# Fitting a nanobody to ribose 5-phosphate isomerase B

How does a binder grip a surface where a few greasy side chains lie among many polar ones? This site on bacterial ribose 5-phosphate isomerase B, formed by helices and adjoining loops, is rich in asparagine and lysine. Covering its hydrophobic groups also risks stripping water from neighbors that then need new hydrogen-bond partners.

The target sequence is: MNIIIASDHAGYNLKENIKKNISKFNLNIKDVGCYSNDSVDYPVYAHKLIKEFTLNKYNFGILICGTGNGIAMTANKYKDIRAAVCWNNEIAKLVKKHNNANILCLPARFISLEMANKIINNFINSDFEGGRHLKRIKKINK

The starting binder, a 114-residue nanobody, is: DVQLQESGGGLVQAGGSLRLSCAASGSSVSDNIMGWWRQAPGKEREFVARIFSGGSTKLADSVKGRFTISIDSAENTLALQMNRLKPEDTAVYYCFAFSSDVYWGQGTQVTVSS

Structure prediction before any mutation:
Amino acid sequence: MNIIIASDHAGYNLKENIKKNISKFNLNIKDVGCYSNDSVDYPVYAHKLIKEFTLNKYNFGILICGTGNGIAMTANKYKDIRAAVCWNNEIAKLVKKHNNANILCLPARFISLEMANKIINNFINSDFEGGRHLKRIKKINK
Amino acid sequence: DVQLQESGGGLVQAGGSLRLSCAASGSSVSDNIMGWWRQAPGKEREFVARIFSGGSTKLADSVKGRFTISIDSAENTLALQMNRLKPEDTAVYYCFAFSSDVYWGQGTQVTVSS
């Protein structure tokens, strides 16, 4: 499983801790920034991640900012991207199962590392159900 | 929150088989990413296998074709079936679980004699 991750400065510390945990499962994760706590613009890193995501084969991406909303809005400007903000484990299951989300967005200022771990765990362990859900998501890009 | 207890380790001849078990409490195995790491004498800990609750598995290249990882949701256990064991498989085997944090078992010794 190949994962790509990025954040703005508000998500930097959460991103670094997620990378530590993911390495324990022998999952491949590529970090495309940001690389410090210095103030940066979240759209820069959303664009960087999505461009890399579409050029190479990744199973999903993780985008992190303060609320998760701005980085998700930026990612969703791309036609084949389904970015979803998740703040609990039930939403993380459903965005995979029902919406086949390919970008997981995390609100660093509103969740703990423990909650982020639960969200990622549920997202990884859930499979897209297809069927009527496939028909619905095909209408997103009309 | 998750507690893990390994069992099934022991001494076995090269070419033999062992089945390790990991009993989980405090959480369902189906709510976790489950797996095995091992540490041979004088070496760093190395990845052996992991399983997602949906059944997707990954095994280290050194054990592919010989080891099988599985979950029993009814018994709330993780298993590692180890076949065609080699002396280089000698290690302490650790169960792990990932949910709200990373949880480790205490380990079980596997010794493969030539």

Numbering runs sequentially along each chain, without antibody conventions. All structures and effects on binding here are computed, and none has been tested by experiment. Each variant is built from and compared with the best design so far, called the template.

At the start, the binder's CDR1 and CDR2 loops hydrogen-bond to target Asn121 and Asn125. CDR3 and framework residues gather around target Phe25, with binder Phe98 also touching target Asn21, Asn117 and Asn121.

## Lys58Asn

What happens when a long, charged CDR2 side chain becomes a short amide? Predicted affinity falls, and the template stays. Lys58 only grazes target Asn26, yet the variant has no reliable modeled pose. So slight a contact does not explain the loss.

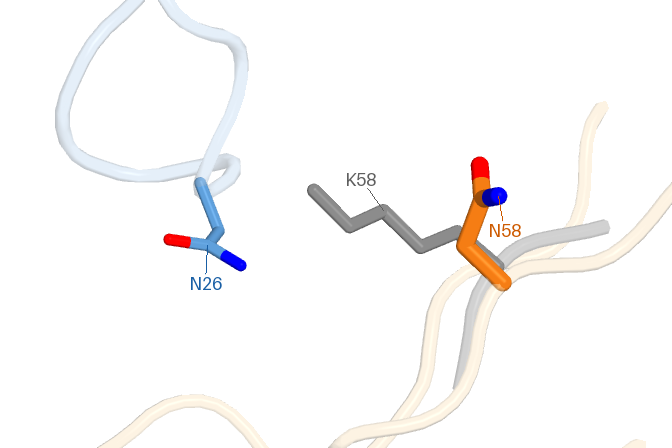
Lys58Asn near target Asn26, with the old side chain gray, the new one orange and target residues blue. Throughout, dashed lines are the polar contacts of just the one model drawn; the text counts only contacts that most of the models share.

## Val102Tyr

How does an aromatic ring fare at position 102 in CDR3? The replacement is predicted to be deleterious and is dropped. Val102 rests against target Lys24 and Phe25, whereas the tyrosine variant cannot be placed with confidence. The ring may be too large for the space valine fills.

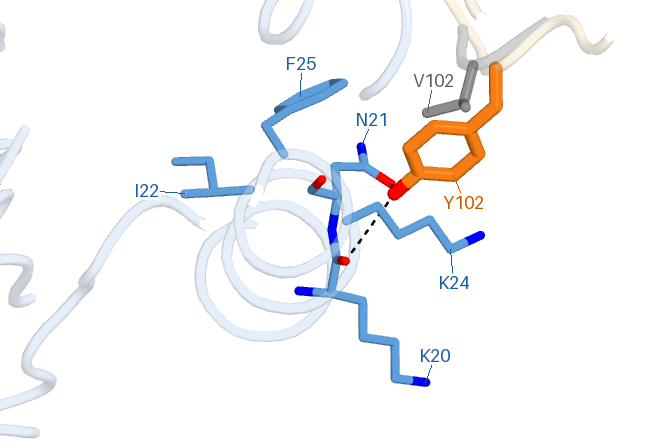
Val102Tyr beside target Asn21, Lys24 and Phe25.

## Gly54Thr

What does adding a side chain at this CDR2 glycine do? Predicted binding is stronger, and the variant becomes the template. Glycine barely reaches target Asn125 and Asp127, while threonine packs against both and against Ser126. A small, uncharged group with a hydroxyl plausibly suits this polar edge.

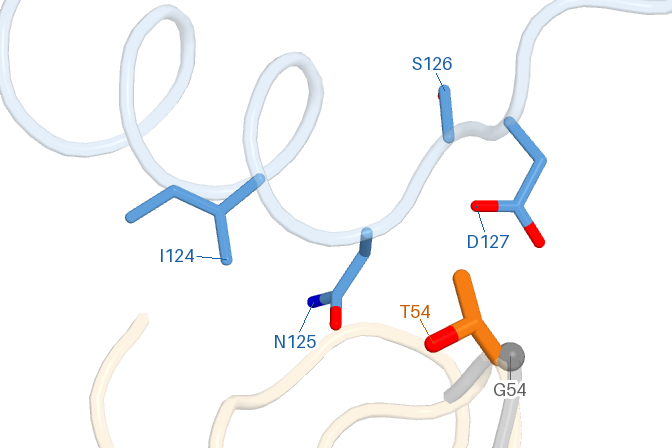
Gly54Thr with target Asn125, Ser126 and Asp127.

## Phe98Ile

Can one hydrophobic residue stand in for another in CDR3? Predicted affinity falls sharply, so Phe98 stays. Its ring lies among target Asn21, Phe25, Asn117 and Asn121, and with isoleucine no convincing pose emerges. Isoleucine is shorter and branches next to the backbone, which may keep it from filling the same space.

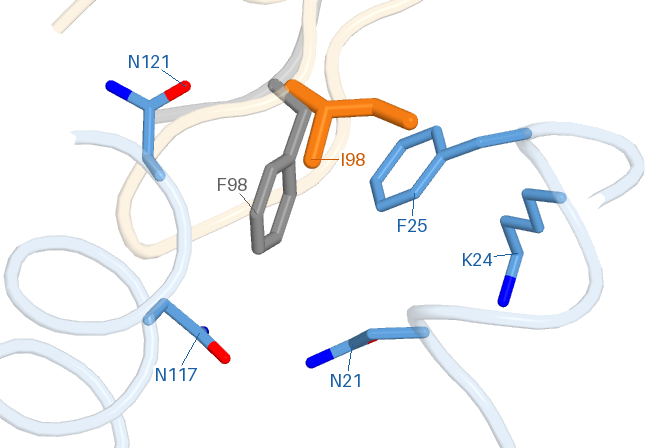
Phe98Ile laid onto the earlier design's pose, with target Asn21, Phe25, Asn117 and Asn121.

## Thr54Ser and Ser100Pro

What follows from trimming Thr54 in CDR2 while putting proline into CDR3? Predicted binding is much weaker, and neither replacement is kept. In the template, Thr54 covers target residues 125 to 127, and Ser100 touches target Lys118 and hydrogen-bonds through its backbone to Asn117. The variant's placement is uncertain. Proline lacks a backbone NH and restricts the loop, making it a suspect, but the two effects cannot be separated.

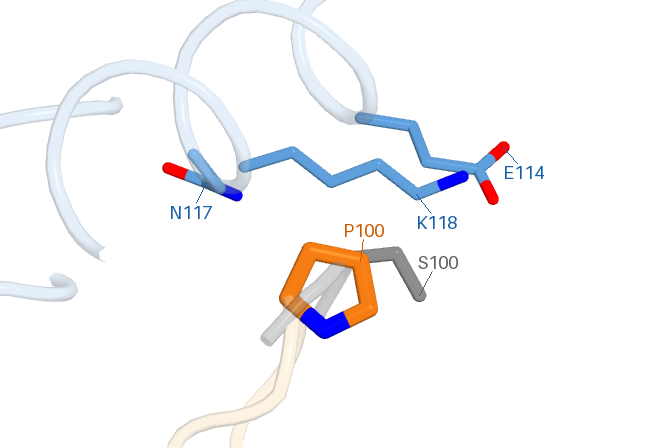
Ser100Pro with target Glu114, Asn117 and Lys118.

## Phe96Ser and Ser99Trp

What if CDR3 loses a ring at one position and gains one at another? The pair is predicted to be beneficial, and both replacements enter the template. Ser96 still touches target Phe25, as Phe96 did. Where Ser99 only brushed the target helix, Trp99 packs on Lys118, Asn121 and Asn122 and makes a backbone hydrogen bond to Asn121.

A broad indole can lie against amides and the hydrocarbon stem of lysine, which may help here. However, neither replacement is tested alone, and other contacts shift too: binder Phe52 reaches target Leu27, while binder Asp31 loses its bond to Asn121.

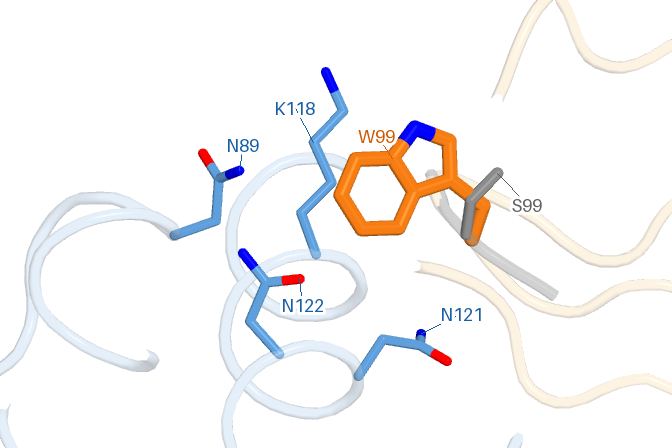
Ser99Trp with target Lys118, Asn121 and Asn122.

## Ser53Gly

What is the effect of removing a hydroxyl-bearing side chain from CDR2? Predicted affinity rises, and Gly53 is carried forward. Ser53 meets target Asn125 with both side chain and backbone, and glycine keeps only the backbone hydrogen bond. In exchange, the backbones of binder Ser30 and Asp31 now bond to Asn125, and Asp31 forms a salt bridge with target Lys93. The extra room or flexibility may let the loops settle better around Asn125.

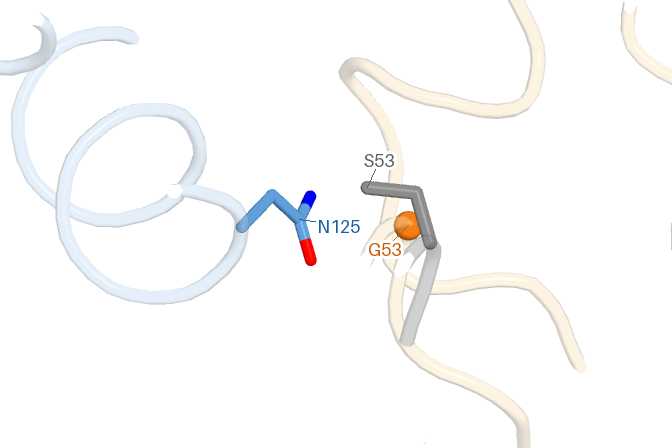
Ser53Gly beside target Asn125.

## Ser100Tyr

How does tyrosine fare at this CDR3 position? It is predicted to be strongly deleterious, so Ser100 remains. Both residues pack on target Glu114 and Lys118 and make a backbone hydrogen bond to Asn117. Elsewhere, binder Trp99 leaves target Asn122, and the Ser30 hydrogen bond and Asp31 salt bridge disappear. The bulk may nudge the binder out of position, though the local contacts do not account for so large a penalty.

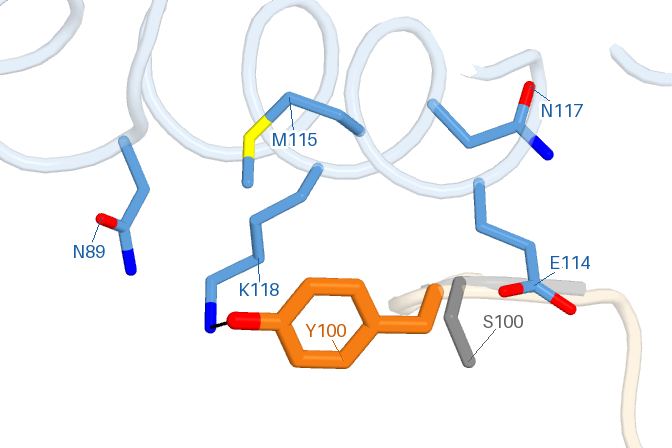
Ser100Tyr with target Glu114, Asn117 and Lys118.

## Thr54Glu

What does a negative charge do at position 54 in CDR2? Predicted binding is weaker, and the template keeps threonine. Packing against target Asn125, Ser126 and Asp127 gives way to a carboxylate close to Asp127, so repulsion is a likely cause. Binder Ser30 and Asp31 also lose their bonds to Asn125, and the Lys93 salt bridge breaks.

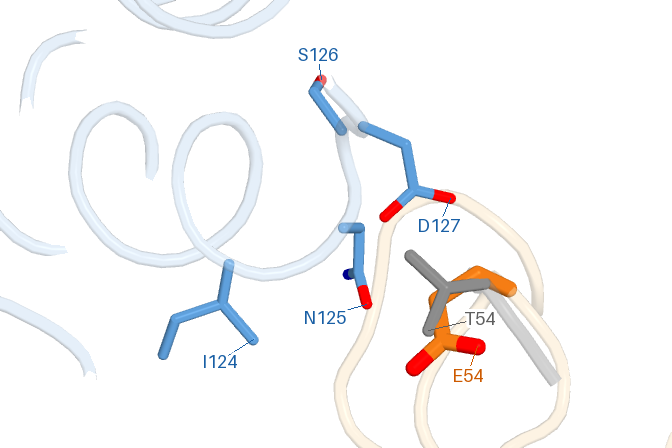
Thr54Glu with target Asn125, Ser126 and Asp127.

## Phe98Ala

What happens when this CDR3 side chain is cut back to a methyl group? Predicted affinity drops steeply, and the variant is set aside. Phe98 supplies packing around target Phe25 and, in this template, a backbone hydrogen bond to Asn121. Alanine yields no dependable pose, probably because it leaves a central space empty.

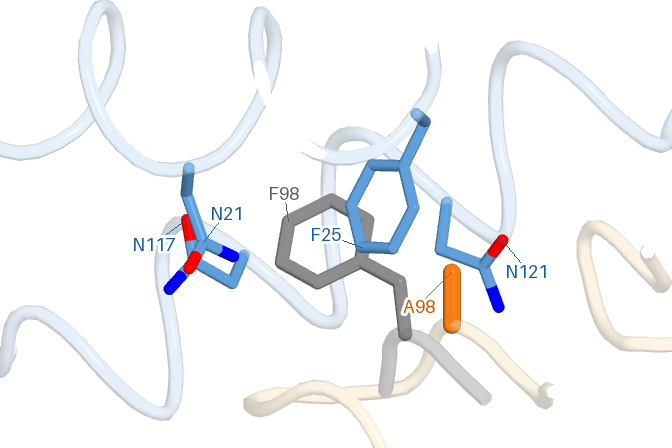
Phe98Ala with target Asn21, Phe25, Asn117 and Asn121.

## Arg50Trp and Ser100Tyr

Does Tyr100 behave differently alongside a tryptophan in CDR2? Predicted binding is again much weaker, and the template is unchanged. Trp50 adds target Met1 to the Leu27 contact that arginine makes, and Tyr100 keeps serine's contacts. Despite some gains elsewhere, binder Ser96 stops packing on target Phe25, and Phe98 on Asn121. Tyr100 alone carries a large predicted penalty, so Trp50 fails to rescue it, but its own effect is unknown.

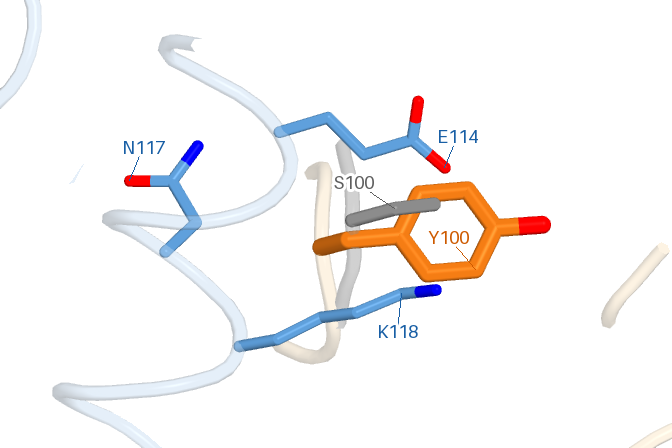
Ser100Tyr, in the double variant, with target Glu114, Asn117 and Lys118.

## Asn32Phe and Thr54Gly

What comes of adding a ring in CDR1 while restoring glycine in CDR2? The pair is predicted to be neutral and is not adopted. Phe32 keeps asparagine's backbone hydrogen bond to target Asn125, while Gly54 gives up threonine's packing. Binder Arg50 gains a bond to the backbone of target Phe25, but Phe98 loses its bond to Asn121, among other shifts. Gains may offset losses, or Thr54 may matter less in this template.

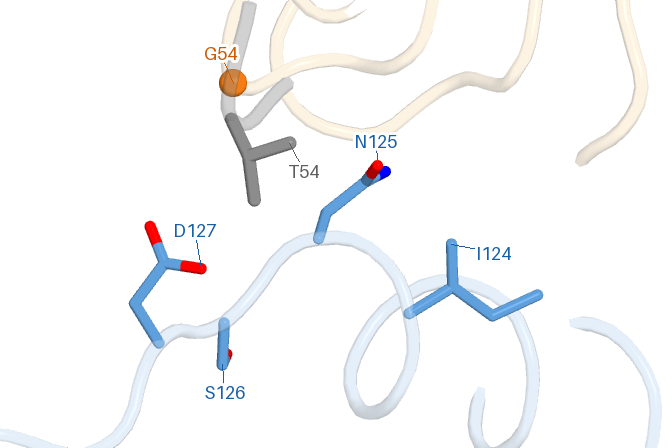
Thr54Gly with target Asn125, Ser126 and Asp127.

## Phe98Tyr and Asp101Pro

How does CDR3 respond to an added hydroxyl and a proline together? Predicted affinity falls a long way, and both replacements are discarded. Phe98 sits against target Phe25 and the surrounding asparagines, whereas Asp101 hardly touches Asn117. The variant has no trustworthy pose. A buried hydroxyl or a distorted loop could each be responsible.

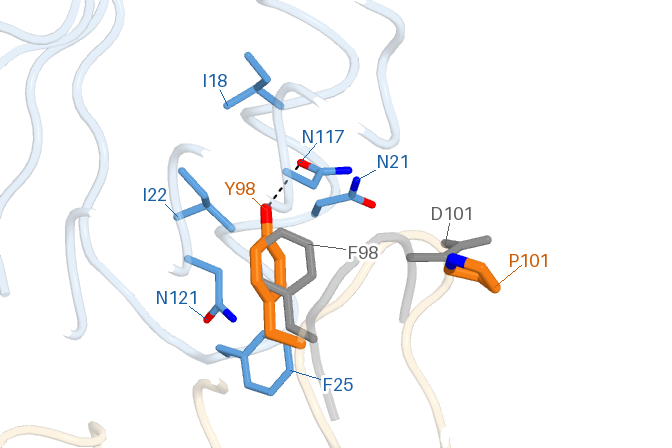
Phe98Tyr and Asp101Pro with target Asn21, Phe25, Asn117 and Asn121.

## Asp31Asn

How much does this CDR1 charge matter? Predicted affinity is essentially unchanged, and the template stays. Asparagine keeps the backbone hydrogen bond to target Asn125 but loses the salt bridge to Lys93, and binder Ser30 also lets go of Asn125. Both interactions appear dispensable, perhaps because water competes well for them.

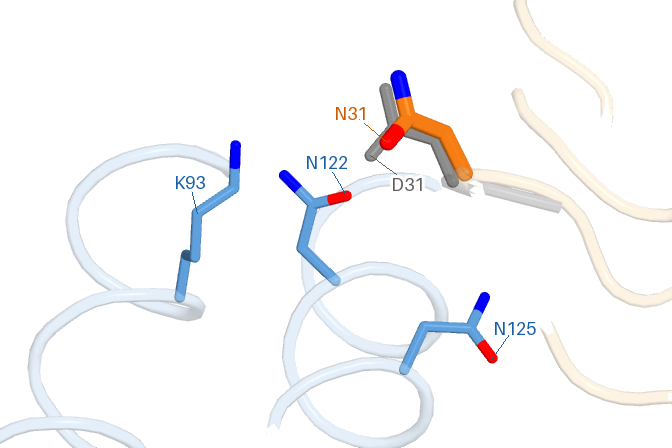
Asp31Asn with target Lys93, Asn122 and Asn125.

## Asp31Ser and Asp101Asn

What if acidic residues in both CDR1 and CDR3 lose their charge? Predicted binding holds level, so neither replacement is taken up. Ser31 retains the backbone bond to target Asn125, and the salt bridge and Ser30 bond vanish again. Asn101, like aspartate, only skims target Asn117. Neither charge seems essential.

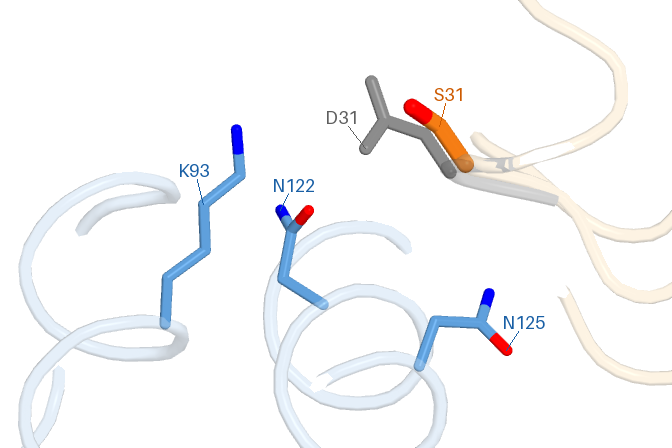
Asp31Ser with target Lys93, Asn122 and Asn125.

## Phe98Met

How does a flexible hydrophobic chain compare with this CDR3 ring? The replacement is predicted to be neutral, and Phe98 is retained. Methionine still packs on target Asn21 and Phe25 and keeps the backbone bond to Asn121, though it no longer packs on Asn117 or Asn121. Set beside isoleucine and alanine, this suggests that reach and shape matter more than aromaticity.

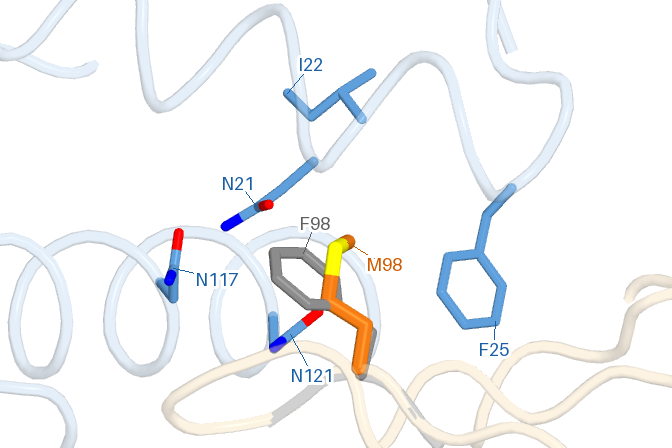
Phe98Met with target Asn21, Phe25, Asn117 and Asn121.

## Lys58Leu

What does a hydrophobic residue do at position 58 in CDR2? Predicted affinity barely moves, and lysine stays. Leucine packs on target Asn26, which lysine only grazes, without evident benefit. The charge thus seems unnecessary. Lysine and leucine both offer more hydrocarbon than asparagine, which might explain their better showing.

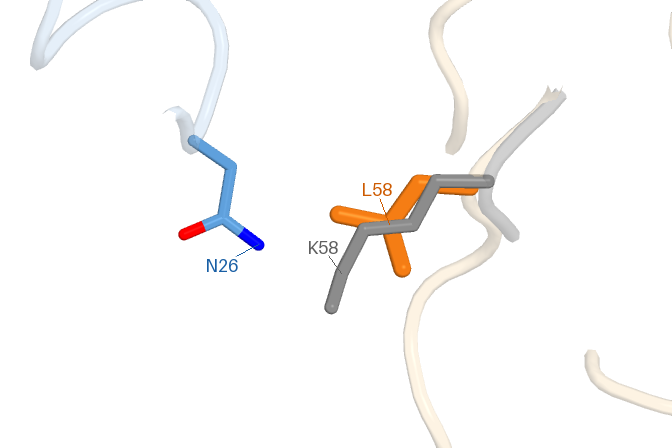
Lys58Leu beside target Asn26.

## Phe52Leu

What happens when a CDR2 ring becomes a smaller aliphatic group? Predicted binding is stronger, and the variant becomes the template. Phe52 touches target Met1, Leu27 and Ile124, while leucine keeps only Ile124. Binder Phe47 now packs on target Phe25, and Arg50 hydrogen-bonds to that residue's backbone, although Ser30 leaves Asn125 and Thr54 leaves Asp127. Less bulk may allow closer seating against Phe25.

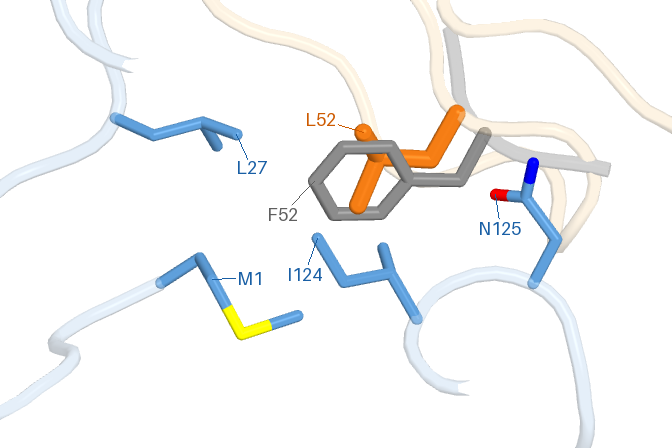
Phe52Leu with target Met1, Leu27 and Ile124.

## What the target favors

The best design carries Phe52Leu, Ser53Gly, Gly54Thr, Phe96Ser and Ser99Trp. Its interface is modeled with confidence, and its predicted binding is far stronger than that of the starting nanobody.

Its sequence is: DVQLQESGGGLVQAGGSLRLSCAASGSSVSDNIMGWWRQAPGKEREFVARILGTGSTKLADSVKGRFTISIDSAENTLALQMNRLKPEDTAVYYCSAFWSDVYWGQGTQVTVSS

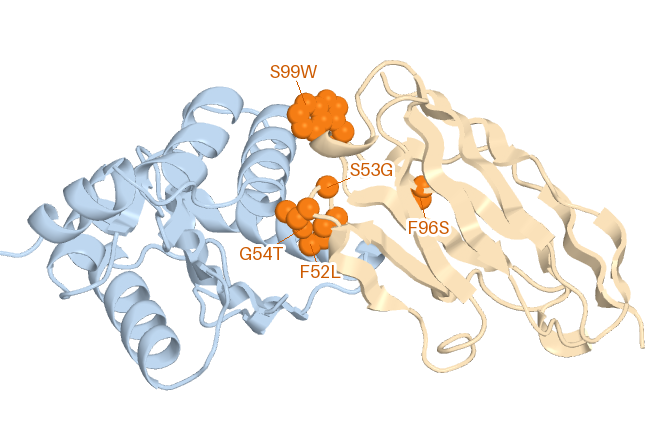
The final complex, with the target pale blue, the binder pale orange and side chains that differ from the start as orange spheres.

The predictions favor a snug, largely hydrophobic cover for target Phe25, built from binder Ile33, Phe47, Phe98 and Val102 with contacts from Arg50 and Ser96. Position 98 is best served by a long nonpolar side chain, phenylalanine or methionine. Trp99, gained together with Ser96, lies along target Lys118, Asn121 and Asn122. Against target Ile124, leucine is preferred to phenylalanine at binder position 52.

The target's asparagines are met largely by binder backbone: Asn125 by residues 31, 32 and 53, Asn121 by 33, 98 and 99, and Asn117 by 100. Small side chains suit this region, namely glycine at 53, threonine at 54 and serine at 100, while the charges at 31, 58 and 101 appear optional.

The predictions argue against isoleucine or alanine at 98, tyrosine at 100 or 102, asparagine at 58, and a negative charge at 54 facing target Asp127. Proline at 100 or 101 also warrants caution, although each is seen only alongside another replacement.